# Mutations in a minibinder against the pseudouridine synthase RluA

The starting design was a helical, 86-residue minibinder that lay across a loop-rich surface of RluA, the dual-specificity RNA pseudouridine synthase of Pseudomonadota. All structures and binding changes described here were predicted computationally for each variant, not measured.

Target sequence: MIVYADEAMVVADKPAGLLSVPGRGPDKQDCLVARVRDTYPDALTVHRLDMATSGLIVLGRGPNAQRALSQAFENRRTEKRYIAVVHGHTPDEGEVNLPLITDWPNRPRQKVDHDIGKPSLTRYRIISRDDTTSRVELEPVTGRSHQLRVHMLAIGHPIVGDEFYCPDIPAPRMLLHAERLAVPHPLTGEMVRFYSPAAF

Starting binder sequence: QKYKPFKLYAEFLDILDALKDPEEMKDFKKYFRENPEEFRKFLKEMKEFYKLILEKHGEKLKLFLEGYDKIDEEMEEFDEELKKKQ

Computed backbone of the complex, before any changes:
Amino acid sequence: MIVYADEAMVVADKPAGLLSVPGRGPDKQDCLVARVRDTYPDALTVHRLDMATSGLIVLGRGPNAQRALSQAFENRRTEKRYIAVVHGHTPDEGEVNLPLITDWPNRPRQKVDHDIGKPSLTRYRIISRDDTTSRVELEPVTGRSHQLRVHMLAIGHPIVGDEFYCPDIPAPRMLLHAERLAVPHPLTGEMVRFYSPAAF
Amino acid sequence: QKYKPFKLYAEFLDILDALKDPEEMKDFKKYFRENPEEFRKFLKEMKEFYKLILEKHGEKLKLFLEGYDKIDEEMEEFDEELKKKQ
């Protein structure tokens, strides 16, 4: 599902349940990268969304564009906003500043680790509440693996449908969506902005 | 304990990206020094993953795998270290 394309980049809207890259076995070859490369054979992965996460993902066209976009992510020159539905009622806004690292005995899970974890920061803001959940906007200021999922768990508000961090309360899907993405254009350096509304 | 194969290659790629960080690699080695049989299973799965990507996806995903060659070197050196303890 292509949202935007030019000579240097492709922006796609990934559905929930689609792999970003191929999986194991012949029936797992359908993935976002493969679908994008059917139209743009030079498209290269820059970052990944979890399989269960939906929303905006960007690819670079060719090695130079890929490197430029990858460096923008590594150097925090991108702007990212997610929509999530979490269990319980969060404060109206706040920050989760907790260091994260891989939980090797329970890989690929991540954990908070104050000794050797890497600095990780998520900002959140309430959008609405129902009786048992909160709809929140999440800003991953850093981009650690599973950061939004682990940070919301750590403040007592795990994301609805998260099979790793909220397995006892099942749901049809994880309610996490990459709604807004802004990146510096690989050729011009100008910020380009994209929007995809959550389907939940 | 028992090694559980990754269900998704994306999960494995997240692990490989983490291992680019020296502190993650140090903690990885700390765990697997105490669990050498689990390391052998992890290493076998890593080699199967690379073989699958190169043989079945070739040029489409070749550039995707750039940057992991230092991890391969670390894994081979660590494997030799664990073999000497046996």

The binder's first helix held target Arg48 with salt bridges from Asp14 and Asp17. Binder Ile15, Leu19, Phe28 and Tyr31 gathered around target Trp104, while the third helix ran past target Arg24, Arg37 and Leu44. Each mutant was made from, and compared with, the best design so far, called the working design. All mutations were in the binder.

## E24D/Y31F

In the second helix, Glu24 touched target Ile101 and hydrogen-bonded to Thr102, while Tyr31 rested against target Trp104 and Pro105. Shortening the acid and removing the tyrosine hydroxyl was predicted to weaken binding. The mutant could not be placed reliably on the target. Aspartate may have been too short to reach Thr102, but the two effects were not separated.

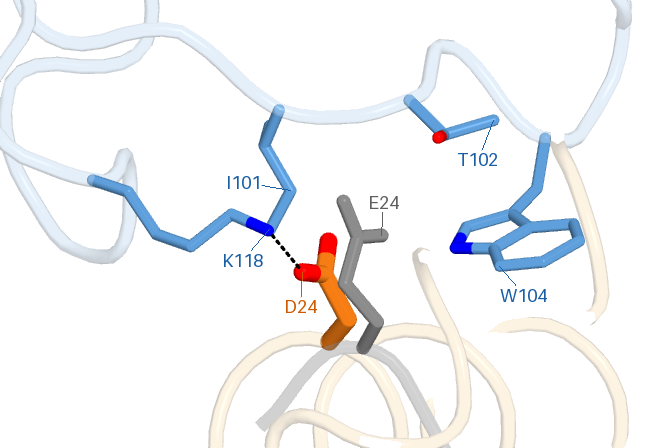
E24D, with the old side chain in gray, the new one in orange, and target Ile101, Thr102, Trp104 and Lys118 in blue. The close-ups each come from a single predicted structure, whose polar contacts are dashed; the description keeps to bonds found in a majority of the models.

## E48D/Y68R

Binder Glu48 formed a salt bridge with target Arg24, and binder Tyr68 only grazed target Arg48. With aspartate and arginine in their places, computed binding was essentially unchanged, and the starting design was kept. Neither new residue made a lasting contact, suggesting that the Glu48 bridge was dispensable.

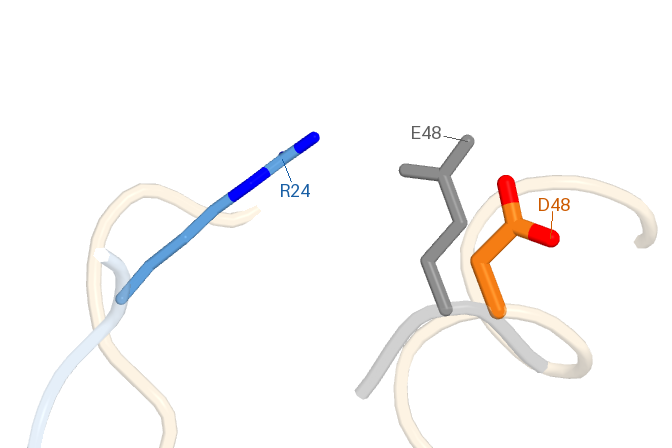
E48D beside target Arg24.

## L13V/E24D

Leu13, in the first helix, lay against target Val21 and Arg48, and its backbone hydrogen-bonded to that arginine. It became valine, and Glu24, the partner of target Thr102, again became aspartate. The mutant ranked lower. Its position on the target was uncertain, though a second decline involving E24D cast suspicion on the shorter acid.

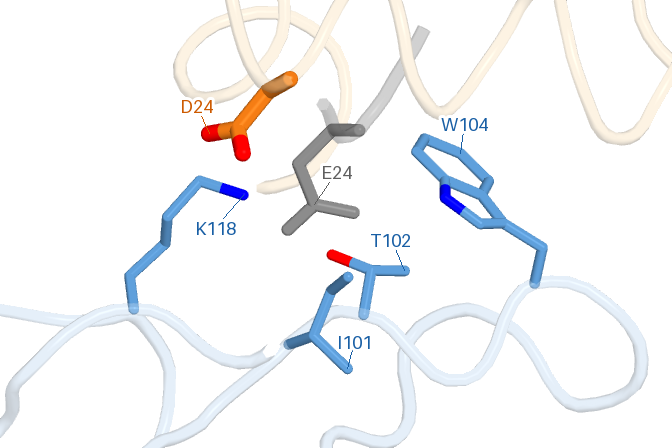
E24D with target Ile101, Thr102, Trp104 and Lys118.

## A18L

Ala18, a first-helix residue that just brushed target Thr102, was enlarged to leucine. Predicted binding stayed about level, and the mutation was not kept. The binder shifted, bringing Leu18 against target Ser145 and its Glu23 against target Lys118, apparently for no net benefit.

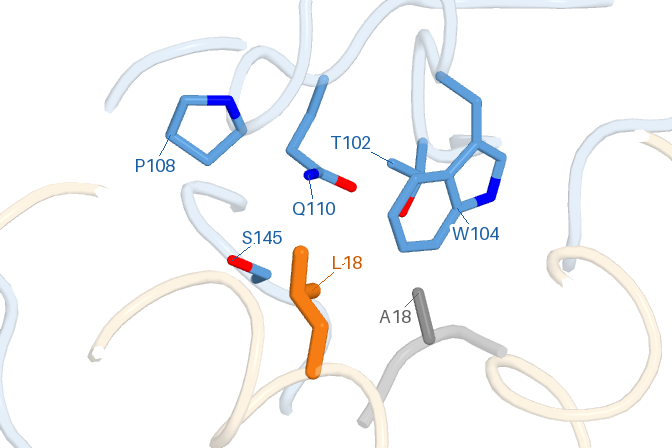
A18L among target Thr102, Trp104, Pro108, Gln110 and Ser145.

## Y31R/H57R

Arginine replaced both Tyr31, which leaned on target Trp104 and Pro105, and third-helix His57, which touched target Pro22 and hydrogen-bonded to Gln29. Computed binding went down sharply. No dependable arrangement of the complex emerged. Trading two rings for positive charges probably suited this arginine-rich surface poorly.

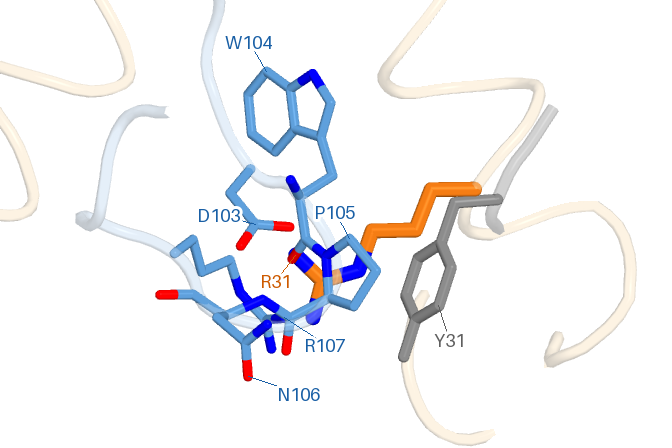
Y31R overlaid on the earlier design's pose, near target Trp104, Pro105 and Arg107.

## D14Q/F28V

Asp14, paired with target Arg48 but also close to the like-charged Asp50, became neutral glutamine. Phe28, which contacted target Trp104, became valine. The pair was predicted to diminish binding greatly. The new contacts could not be trusted, but losing a salt bridge and an aromatic contact may have outweighed any relief of repulsion.

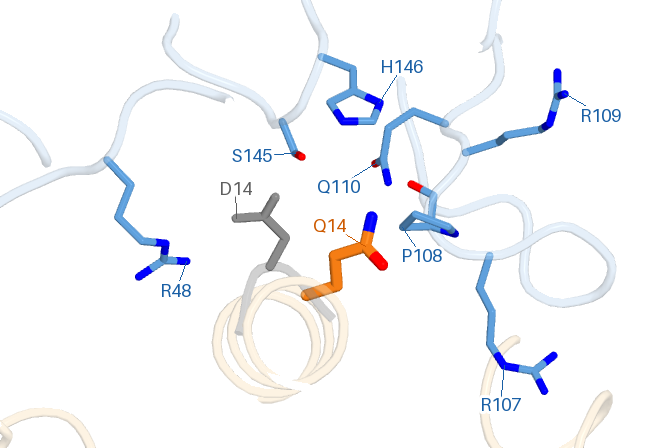
D14Q superimposed on the earlier design's pose, with target residues including Arg48, Gln110 and Ser145.

## L8N/L52E

Leu8, in the loop before the first helix, sat against target Leu19 and Met51, while third-helix Leu52 scarcely reached target Gly23. Changing them to asparagine and glutamate was predicted to boost binding greatly, and this became the working design.

Glu52 formed a salt bridge with target Arg24, and Asn8 kept only a faint contact with target Leu19. The binder also resettled: its Ala10 backbone hydrogen-bonded to target Arg48, its Phe49 met target Arg24, and its Leu61 met target Val21. The new charge pair and the release of the loop could each have encouraged this fit.

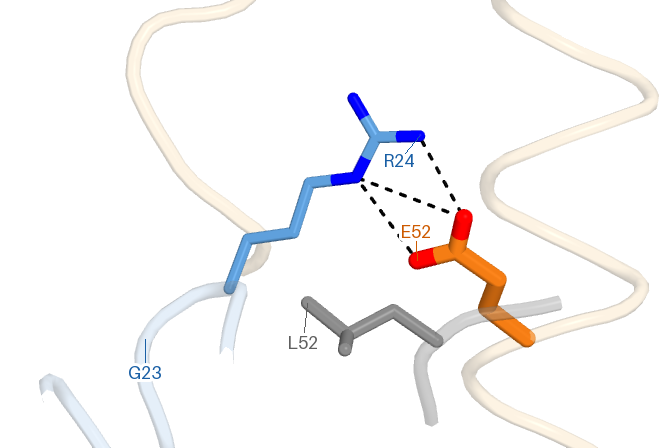
L52E next to target Gly23 and Arg24.

## K60Y

Lys60, in the third helix, touched target Val33 and Arg37, putting two positive charges close together. Tyrosine here was predicted to strengthen binding and was carried forward. Tyr60 kept those contacts and a backbone hydrogen bond with target Thr45, reached target Pro22 and Leu44, and added a backbone hydrogen bond to target Gln66. Binder Glu59 and Glu38 gained salt bridges to target Arg37 and Arg107, respectively. Removing the repulsion probably helped, perhaps along with the broader contact.

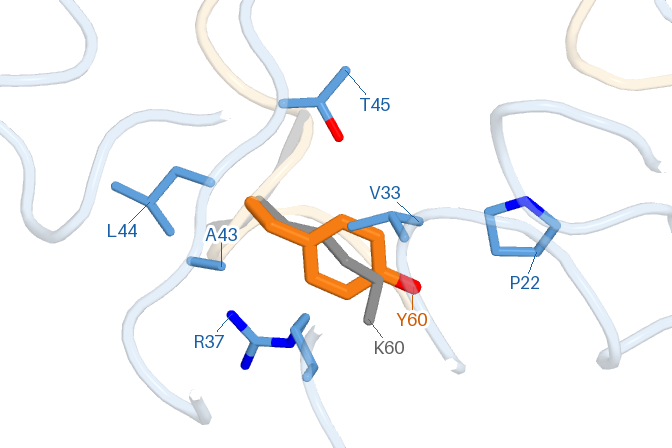
K60Y amid target Pro22, Val33, Arg37, Leu44 and Thr45.

## F28Y/F49Q

Phe28, against target Trp104, gained a hydroxyl, and Phe49, against target Arg24, became glutamine. This mutant ranked lower than the working design. Both new residues kept their partners, and binder Glu45 and Glu48 even gained bridges to Arg24, so the contacts did not explain the decline.

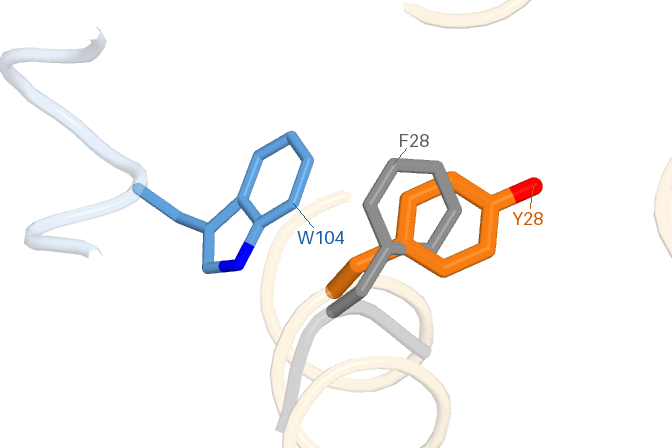
F28Y beside target Trp104.

## E23R/Y60D

Second-helix Glu23, in marginal contact with target Ile101 and Ile116, became arginine. Tyr60, spread over target Pro22, Val33, Arg37 and Leu44, became aspartate. Computed binding went up, and both mutations entered the working design.

Asp60 gave up much of the ring's contact but hydrogen-bonded to both the backbone and side chain of target Thr45. Arg23 lay against target Lys118, and binder Glu11 replaced Glu38 as the salt-bridge partner of target Arg107. Neither mutation was tested alone, but position 60 evidently did not require a ring. Tyrosine and aspartate may both have benefited from lacking lysine's positive charge.

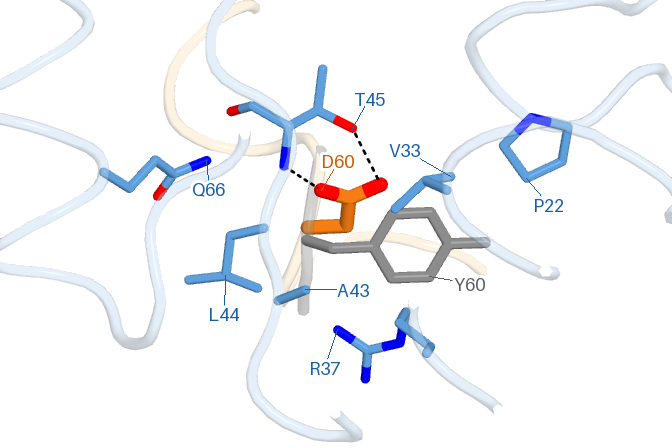
Y60D with target Pro22, Val33, Arg37, Leu44, Thr45 and Gln66.

## K4I/R23K

Lys4, in the binder's opening loop, hydrogen-bonded with target Arg107, and Arg23 touched target Lys118. Substituting isoleucine and lysine was predicted to weaken binding. Ile4 made no stable contact, and Lys23 moved to target Ile116. Binder Glu11 and Phe42 also let go of Arg107, so a looser hold on that arginine was a plausible cause.

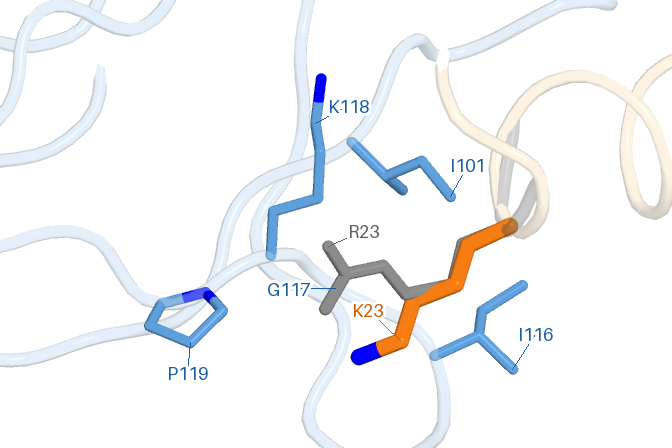
R23K near target Ile101, Ile116, Gly117, Lys118 and Pro119.

## Y9W/D21L

First-helix Tyr9, lying along target Gly23 and Arg24, became tryptophan, and loop residue Asp21, next to target Lys118, became leucine. The mutant ranked far lower. Its placement was too uncertain to interpret. The larger ring may have crowded the target loop, or the binder may have missed the acid near Lys118.

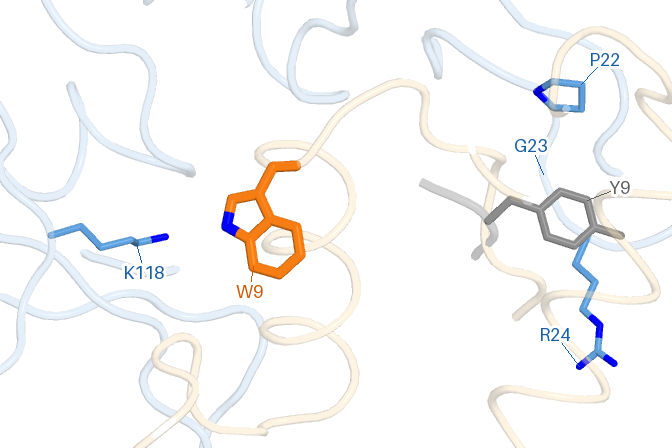
Y9W laid onto the earlier design's pose, with target Pro22, Gly23, Arg24 and Lys118.

## E24L

In the working design, Glu24 touched target Ile101, hydrogen-bonded to Thr102 and Trp104, and formed a salt bridge with Lys118. Leucine in its place was predicted to diminish binding. Leu24 retained only the Ile101 contact. This single mutation pointed to the value of the carboxylate, whose polar bonds a hydrocarbon side chain cannot make.

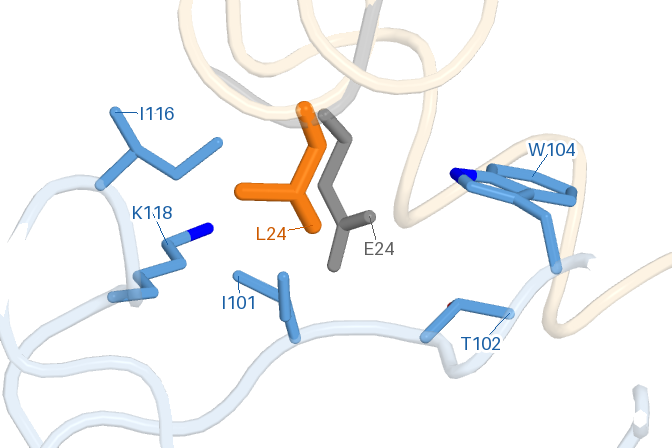
E24L among target Ile101, Thr102, Trp104, Ile116 and Lys118.

## I15L/F28N

Ile15 touched target Trp104 and Arg107, and Phe28 shared that tryptophan. With leucine and asparagine in their places, computed binding went down. Both still reached Trp104, but target Arg107 lost its contacts with binder positions 11, 15 and 42. Either that loss or poorer nonpolar cover for the tryptophan could have been responsible.

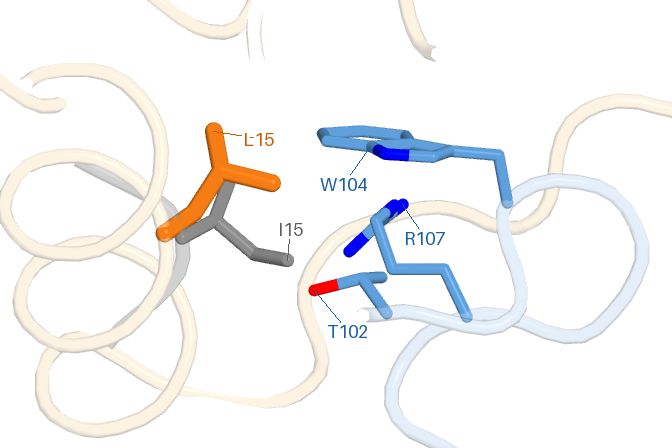
I15L with target Thr102, Trp104 and Arg107.

## E11Q/E24K

Glu11, which bridged to target Arg107 and touched Pro108, was neutralized to glutamine. Glu24, bonded to target Thr102, Trp104 and Lys118, was reversed in charge. Together they were predicted to weaken binding severely. Gln11 kept only Pro108, and Lys24 only target Ile101. The loss of both salt bridges, with a positive charge now near Lys118, likely explained a steeper fall than with E24L.

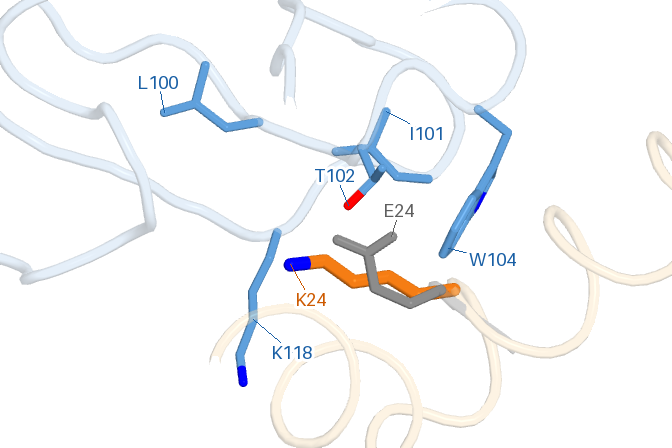
E24K near target Leu100, Ile101, Thr102, Trp104 and Lys118.

## E11F/E52H

Glu11 and Glu52, the salt-bridge partners of target Arg107 and Arg24, became phenylalanine and histidine. The mutant ranked lower. Phe11 lay against target Arg107 and Pro108 without pairing charges, and His52 had no persistent partner. Rings seemed to be poor substitutes for at least one of these acids.

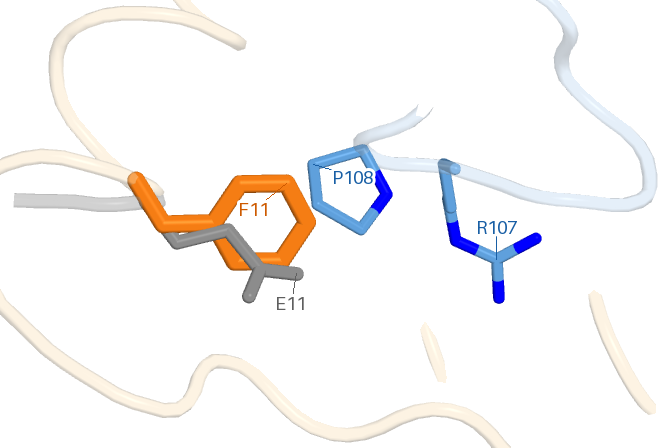
E11F beside target Arg107 and Pro108.

## D14Y/F42Y

Tyrosine replaced both Asp14, which bridged to target Arg48, and third-helix Phe42, which rested on target Arg107. Computed binding went down. Tyr14 hydrogen-bonded to target Thr102 and Gln110 and touched Ser145, while Tyr42 stayed on Arg107. The new bonds apparently did not repay the loss of the Arg48 bridge and of the one from binder Glu11 to Arg107.

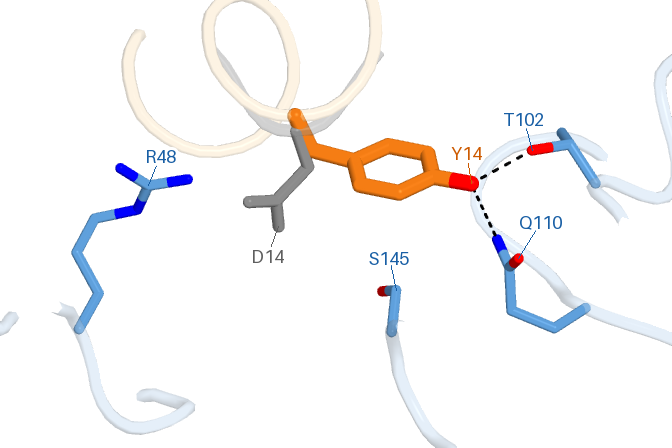
D14Y with target Arg48, Thr102, Gln110 and Ser145.

## L8N/E23R/L52E/K60D

The best design overall was the working design left by E23R/Y60D. It carried L8N/E23R/L52E/K60D relative to the start, ranked far higher, and had a confidently predicted interface.

Final binder sequence: QKYKPFKNYAEFLDILDALKDPREMKDFKKYFRENPEEFRKFLKEMKEFYKEILEKHGEDLKLFLEGYDKIDEEMEEFDEELKKKQ

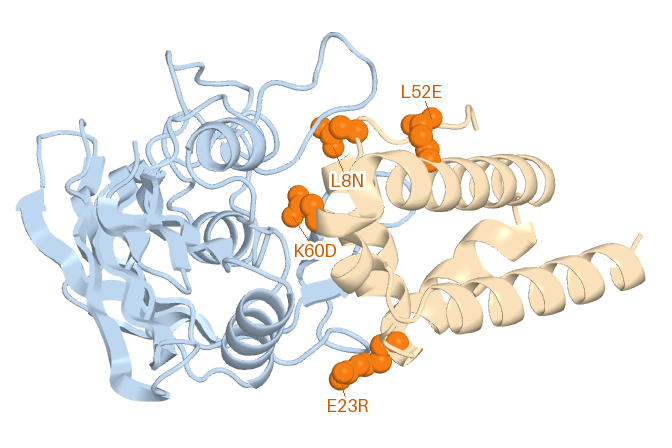
The final complex, with the target in pale blue, the binder in pale orange, and side chains that differ from the start as orange spheres.

The predictions favored a binder that met RluA's positive charges with well-placed acids: Glu11 for target Arg107, Asp14 for Arg48, Glu52 for Arg24, and Glu24 for Lys118 and the hydrogen bonds at Thr102 and Trp104. Of these, only Glu24 was tested alone. They also favored keeping the binder's nonpolar and aromatic Ile15, Phe28 and Tyr31 around target Trp104, and its Tyr9 and Phe49 beside target Arg24, although that evidence came from paired mutations. At binder position 60, tyrosine ranked above lysine, and the best design used aspartate to hydrogen-bond to target Thr45.

The predictions argued against positive charge at binder positions 24 and 60, and possibly at 31 or 57. They also disfavored shortening Glu24, placing smaller or more polar residues against target Trp104, and trading the main salt bridges for bulkier side chains.